# A nanobody against a Caballeronia GFA family protein

The target is a GFA family protein from an unclassified Caballeronia, and the sequence used here may be a single domain of it.

Target sequence: MSRQFIHEGHCACGAVRVRVFAEPNEVNLCHCMTCRRIHGAPFGVYAIFARDAVEVSGDTIGWESSATGRRHHCPTCGSPVYLAFDGVPEIEVPTGIFDEIGLYPPEYEIWRDTAEPWHDAQGRPRYVRSRPQ

The site combines strands and loops. It includes the target's acidic stretch from A22 to V27, a patch from F85 to E90, a segment from L103 to Y108, and a loop from P125 to P132.

Starting nanobody: QVQLQESGGGLVQAGGSLRLSCAASGNTDSIIRTGWYRQAPGKEREFVASISLAGYTNYADSVKGRFTISRDNAKNTVYLQMNSLKPEDTAVYYCAVRDLRLSPGFGEMDYWGQGTQVTVSS

The two are predicted to dock like this:
Amino acid sequence: MSRQFIHEGHCACGAVRVRVFAEPNEVNLCHCMTCRRIHGAPFGVYAIFARDAVEVSGDTIGWESSATGRRHHCPTCGSPVYLAFDGVPEIEVPTGIFDEIGLYPPEYEIWRDTAEPWHDAQGRPRYVRSRPQ
Amino acid sequence: QVQLQESGGGLVQAGGSLRLSCAASGNTDSIIRTGWYRQAPGKEREFVASISLAGYTNYADSVKGRFTISRDNAKNTVYLQMNSLKPEDTAVYYCAVRDLRLSPGFGEMDYWGQGTQVTVSS
Repeated sequence: MSRQFIHEGHCACGAVRVRVFAEPNEVNLCHCMTCRRIHGAPFGVYAIFARDAVEVSGDTIGWESSATGRRHHCPTCGSPVYLAFDGVPEIEVPTGIFDEIGLYPPEYEIWRDTAEPWHDAQGRPRYVRSRPQ
Repeated sequence: QVQLQESGGGLVQAGGSLRLSCAASGNTDSIIRTGWYRQAPGKEREFVASISLAGYTNYADSVKGRFTISRDNAKNTVYLQMNSLKPEDTAVYYCAVRDLRLSPGFGEMDYWGQGTQVTVSS
């Protein structure tokens, strides 16, 4: 707790807090069906950080969403808080948990074939798939 | 396929500056992150700096405040400005990119340059 964080956020009820100590490596917008269902929304937006740049406080419940991927959420309110993969030195944080608005505009979009037909990519590159692992 | 060409390396006295360039050519429209890495003799390659498609930047702790990564989109070129160089910065510096079309494992780079030597004398 002696490090200076750059930005912070928390789950809806406040029981789980996230602090970041660096800029993200990338920010994406994902239309895949898992992201839609996990968030109850037409897409998810994720800021991807080096694992050691993110501090998570409070207990989370992990769900194994793929062979190596685990999505973590608050056990009290259900908010998704982060996604991590075995052996990957990066962690993905849904941008909706951050307190400050406008921090992390997405740079590109993936899984475009399940995007809502009313979605406007605003000039962002859109890919059919990506990030297979 | 993407080709990367590093330039700008050389010999410099401690405290000096160098600017490395990484020019990308070929199918560059799916590049979403460009990074600089370095490898000293007998050591493992280590991360130095990266810049994302929209300009998010990150640095290894050992170079923060001394090195700056930047990009010129018109030239498809990424730069690493290295100031206040130390003998510990001596290494071969590699440019690398992540390309969404290739879909490698997370955190891995898809194309690598051949490297450029930086030698910092005391």

Numbering is sequential along each chain, not by an antibody scheme. All structures and binding effects here come from computation, and none has been measured. Each trial makes one or more mutations in the running best, which at first is the starting nanobody.

## CDR2 and CDR3 around the target's glutamates

Trial 1 changes Y to A at position 56 in CDR2 and G to E at position 107 in CDR3. The binder's Y56 lies against target P24, V27, Y104 and E107 and hydrogen-bonds to the backbone of P105, while its G107 only grazes target E90. The result is a large predicted loss, and both mutations are dropped. The variant has no reliable modelled position on the target. Removing the ring or adding a negative charge near target E90 could each be responsible.

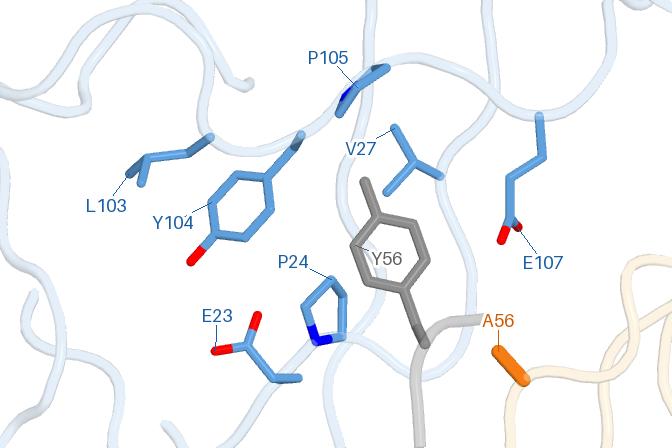
Y to A at binder position 56, with the old side chain gray, the new one orange, and target residues including P24, V27, Y104 and E107 blue. These views use one predicted model apiece and draw its polar contacts as dashes; a bond that most other predictions lack is treated as absent in the text.

Trial 2 changes R to S at position 98 and L to Y at position 100, both in CDR3. The arginine forms a salt bridge with target E26, and the leucine touches target Y108, I110 and Y127. Predicted binding is sharply reduced, so the starting design stays. The complex is too uncertain to interpret, though a lost charge pair and crowding by tyrosine are both plausible.

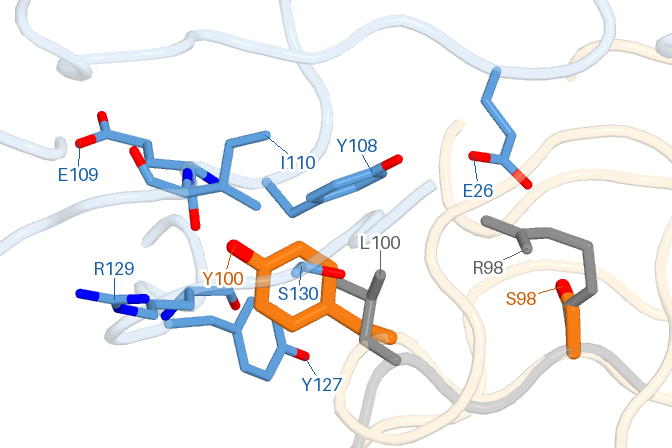
R to S at position 98 and L to Y at position 100, overlaid on the earlier design's pose beside target E26, Y108, I110 and Y127.

Trial 3 makes a single mutation, Y to F at position 56, removing the hydroxyl from the tyrosine that hydrogen-bonds to target P105. This gives a predicted gain and becomes the running best. The ring keeps its contacts with target P24, V27, Y104 and E107 and adds E23. The hydrogen bond is gone, which suggests that packing is what matters here and that a buried hydroxyl may not repay the cost of leaving water.

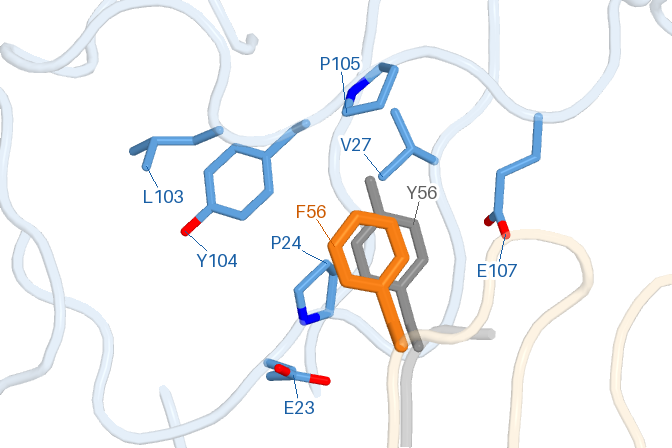
Y to F at position 56, among target E23, P24, V27, Y104, P105 and E107.

Trial 4 changes R to Y at position 98 and P to S at position 104. The arginine pairs with target E26, whereas the CDR3 proline just brushes target R131. Together the mutations are predicted to diminish binding greatly, and neither is kept. No dependable binding arrangement emerges. As in trial 2, the salt bridge is a suspect, but the accompanying mutation prevents a firm assignment.

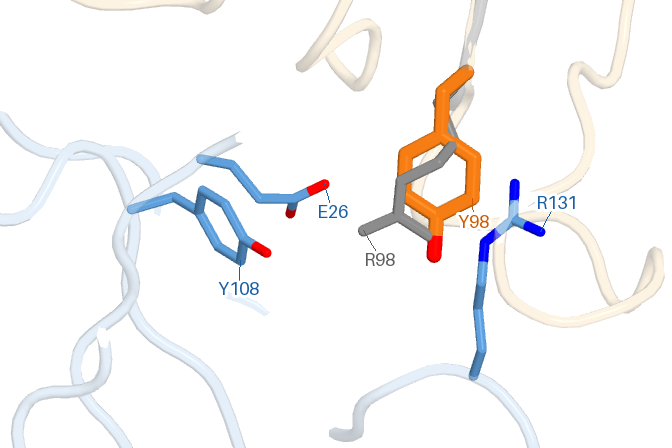
R to Y at position 98, with target E26, Y108 and R131.

Trial 5 changes A to L at position 54 in CDR2 and S to W at position 103 in CDR3. The alanine touches target E107 and makes a backbone hydrogen bond to it, and the serine scarcely reaches target R131. Predicted binding is improved, and both mutations carry forward. The binder's L54 preserves the alanine's contacts and adds target P105, while its W103 meets target Y108, I110 and Y127. Binder L100 also picks up target R126. Both larger side chains probably bury more nonpolar surface, though their contributions cannot be separated.

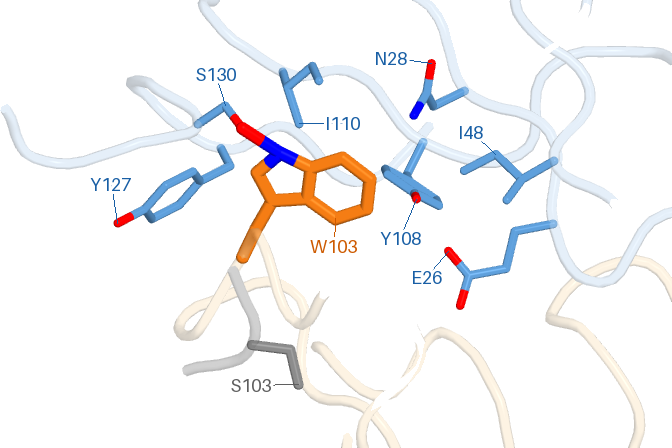
S to W at position 103, near target Y108, I110 and Y127.

Trial 6 changes F to N at position 56 and T to P at position 57. The phenylalanine sits among target E23, P24, V27, Y104 and E107, and the threonine makes a backbone hydrogen bond to target E23. A large predicted loss follows, leaving the running best in place. The variant cannot be placed with confidence. Asparagine lacks the ring's nonpolar surface, and proline restricts the backbone and has no amide hydrogen, so either could disrupt CDR2.

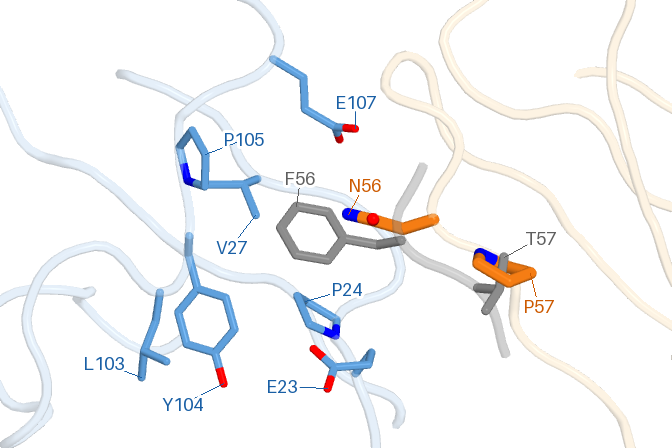
F to N at position 56 and T to P at position 57, beside target E23, P24, V27 and Y104.

## Around target Y108, Y127 and E90

Trial 7 changes I to V at position 32 in CDR1 and L to P at position 100. The isoleucine contacts target E26 and Y108, and the leucine contacts target Y108, P125, R126 and Y127. The pair is predicted to boost binding and joins the running best.

Both new residues rest against target Y108 and Y127, and the proline makes a backbone hydrogen bond to target S130. Binder D29 gains a backbone hydrogen bond to target Y127, and target Y108 gains packing from binder L53 and a hydrogen bond from binder R98. Meanwhile L53 leaves target P125, and binder W103 leaves target Y108 and I110, now lying against F85, R131 and P132. Smaller side chains and a stiffer CDR3 may let the loops settle differently, but neither mutation can take the credit alone.

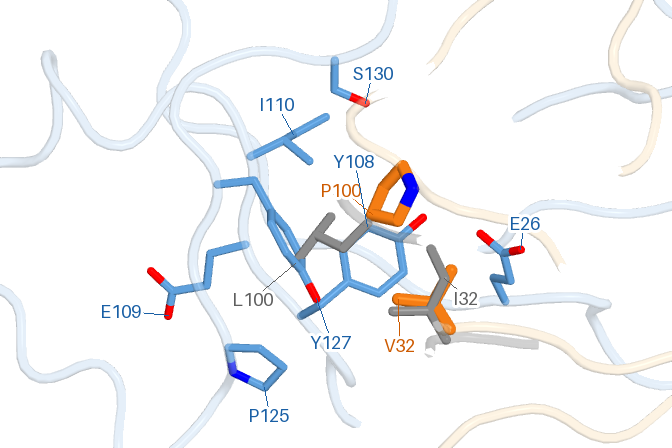
I to V at position 32 and L to P at position 100, with target E26, Y108, Y127 and S130.

Trial 8 changes G to R at position 105 and E to V at position 108, two CDR3 positions with no lasting target contact. Predicted binding is essentially unchanged, and the pair is not kept. The arginine touches target V88 and forms a salt bridge with E90, and the valine meets target P89 and E90. These additions may be offset elsewhere, since binder F56 and T57 lose target E23 and binder R98 approaches the similarly charged target R129.

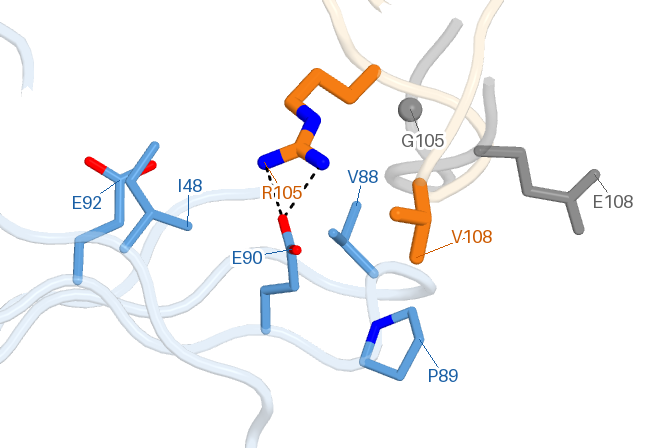
G to R at position 105 and E to V at position 108, near target V88, P89 and E90.

Trial 9 changes S to G at position 30 in CDR1 and L to I at position 102 in CDR3. The serine skims target Y127, and the leucine has no regular partner on the target. There is no clear predicted gain or loss, so the running best stands. The replacements remain just as peripheral, which probably explains the tolerance, although binder E108 now reaches target P89.

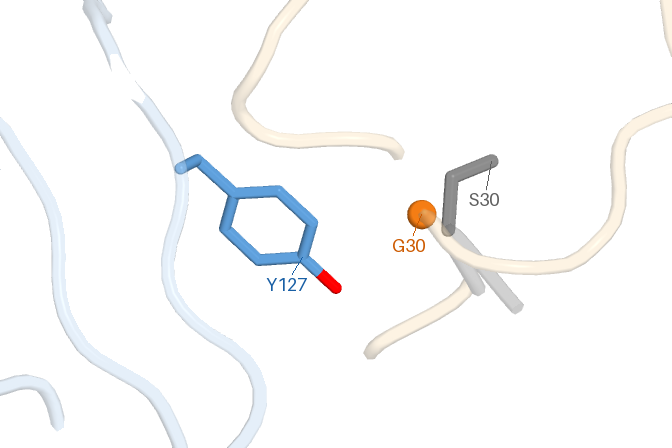
S to G at position 30, beside target Y127.

## The aromatic side chains of CDR2 and CDR3

Trial 10 changes F to W at position 56, enlarging the ring that contacts target E23, P24, V27, Y104 and E107. Predicted binding is reduced, and phenylalanine stays. Tryptophan retains target E23, P24 and Y104 but loses V27 and E107, and binder L54 parts from target P105. The larger ring apparently fits this space less well.

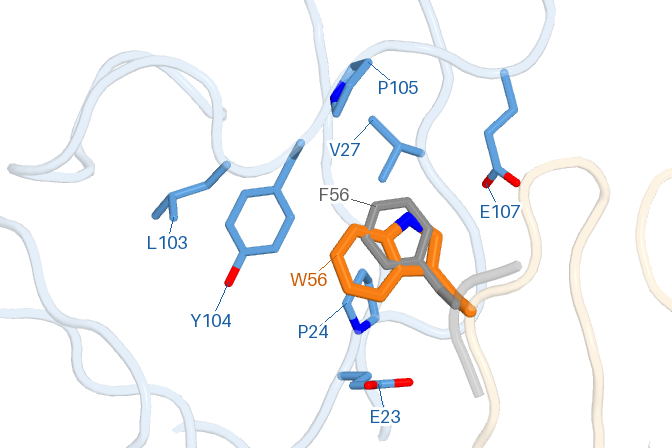
F to W at position 56, among target E23, P24, V27, Y104 and E107.

Trial 11 changes F to G at position 106 and E to V at position 108. The phenylalanine leans on target G87, while the glutamate has no persistent contact. Predicted binding holds about level, and neither mutation is adopted. The glycine hardly reaches target G87, the valine contacts target P89 and E90, and binder R98 nears the positive target R131. Either the ring contributes little or the valine compensates for its removal.

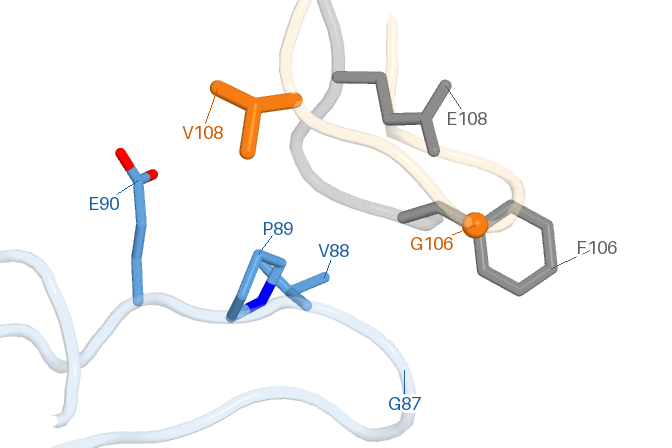
F to G at position 106 and E to V at position 108, with target G87, V88, P89 and E90.

Trial 12 changes L to I at position 53 and W to S at position 103. The CDR2 leucine touches target E107 and Y108, with a backbone hydrogen bond to E107, and the tryptophan covers target F85, R131 and P132. The predicted loss is large, and the variant is set aside. Isoleucine keeps the leucine's contacts, but serine retains only target R131. Losing the broad tryptophan surface is therefore the likelier cause.

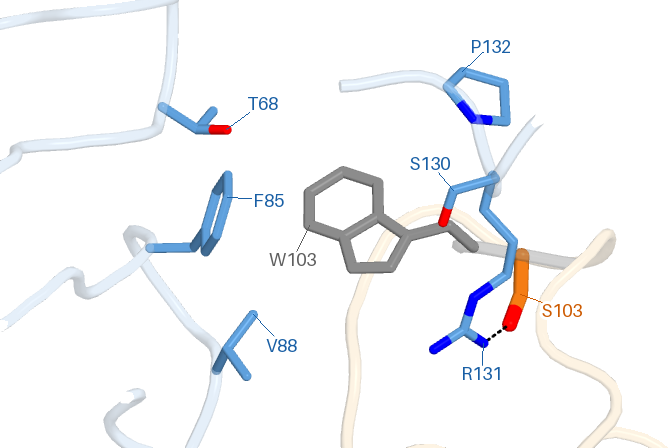
W to S at position 103, near target F85, R131 and P132.

## The centre and rim of the interface

Trial 13 changes S to P at position 30 and again L to I at position 53. The serine lightly touches target Y127, and the leucine lies against target E107 and Y108. Predicted binding is about the same, so the running best is retained. Both replacements reproduce the earlier contacts. Isoleucine thus looks tolerable, strengthening the inference that the loss in trial 12 comes from position 103.

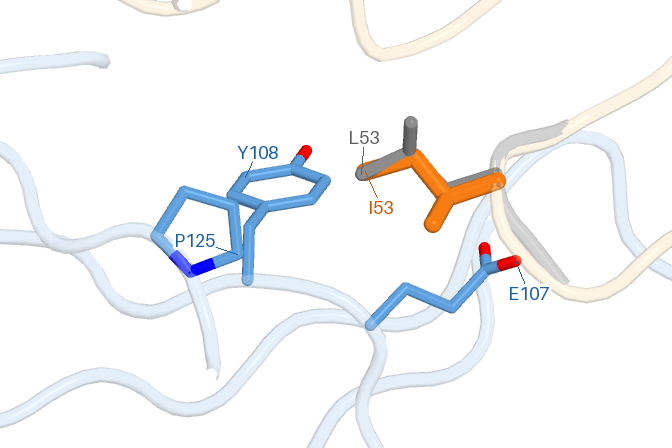
L to I at position 53, with target E107, Y108 and P125.

Trial 14 changes R to S at position 98 and F to N at position 106. The arginine lies against target E26, forms a salt bridge with it and hydrogen-bonds to target Y108, while the phenylalanine contacts target G87. These mutations are predicted to diminish binding severely and are discarded. Serine still hydrogen-bonds to target E26, but the charge pair and the link to Y108 disappear. Asparagine only skirts target G87, V88 and P89, and CDR3 contacts shift around target R129 and S130. Since trial 11 tolerates losing the phenylalanine, position 98 is the stronger suspect.

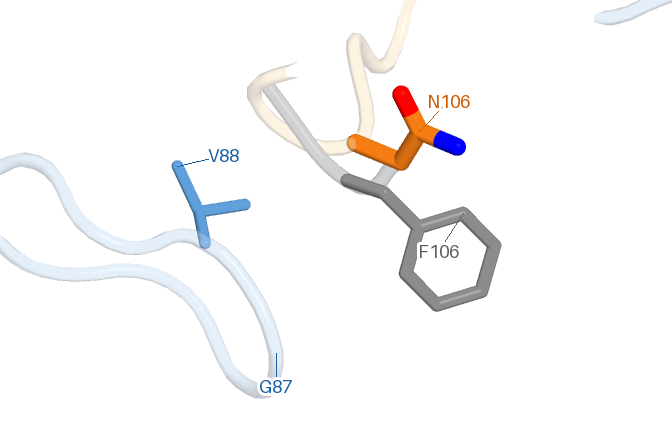
F to N at position 106, beside target G87 and V88.

Trial 15 changes G to R at position 105 on its own, where glycine makes no stable contact. Predicted binding is effectively unchanged, and glycine remains. The arginine again reaches target V88 and pairs with E90, while binder T57 loses its bond to target E23 and binder R98 approaches target R129. As in trial 8, a new salt bridge seems to bring no net benefit when other contacts shift with it.

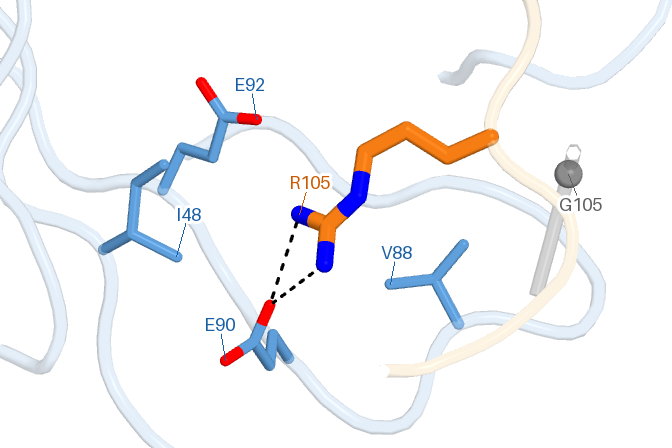
G to R at position 105, with target I48, V88, E90 and E92.

Trial 16 changes S to H at position 30 and V to F at position 32. The serine grazes target Y127, and the valine fits against target Y108 and Y127. The outcome is a predicted loss, so neither is kept. Histidine makes only glancing contact with target P125 and Y127. Phenylalanine keeps target Y127, but both it and binder L53 lose target Y108, suggesting that the ring is too bulky here.

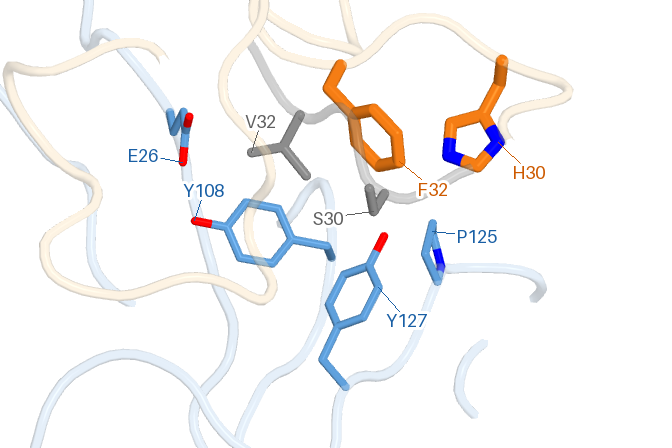
S to H at position 30 and V to F at position 32, near target Y108, P125 and Y127.

## The whole interface

The overall best is the design from trial 7, with a large predicted gain over the start and a confidently modelled interface. It carries I to V at position 32, A to L at position 54, Y to F at position 56, L to P at position 100 and S to W at position 103.

Final nanobody: QVQLQESGGGLVQAGGSLRLSCAASGNTDSIVRTGWYRQAPGKEREFVASISLLGFTNYADSVKGRFTISRDNAKNTVYLQMNSLKPEDTAVYYCAVRDPRLWPGFGEMDYWGQGTQVTVSS

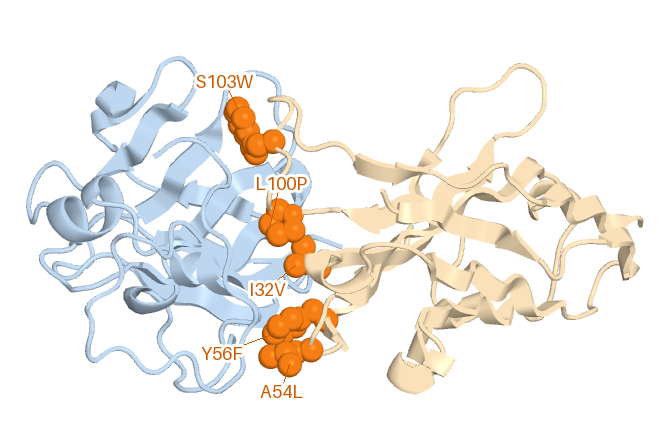
The final complex, with the target pale blue, the binder pale orange, and side chains that differ from the start as orange spheres.

The predictions favor well-sized nonpolar side chains around a charged centre. In CDR2, phenylalanine at position 56 suits the surface formed by target P24, V27 and Y104 better than tyrosine or tryptophan does. Aliphatic residues at positions 53 and 54 pack around target E107 while their backbones hydrogen-bond to it. Compact valine and proline at positions 32 and 100 are favored as a pair against target Y108 and Y127, with tryptophan at position 103 spanning target F85, R131 and P132.

Target E26 appears to want a positive partner. Every variant lacking binder R98 shows a large predicted loss, although each carries another mutation. Binder R33 also pairs with target E26 and E90, but its importance is untested.

The predictions argue against small polar replacements at positions 56, 98 and 103, and against extra bulk at position 32 and possibly 100, with most of this evidence coming from paired mutations. Added contacts from positions 105 and 108 to the target's V88 to E90 rim offer no clear predicted gain.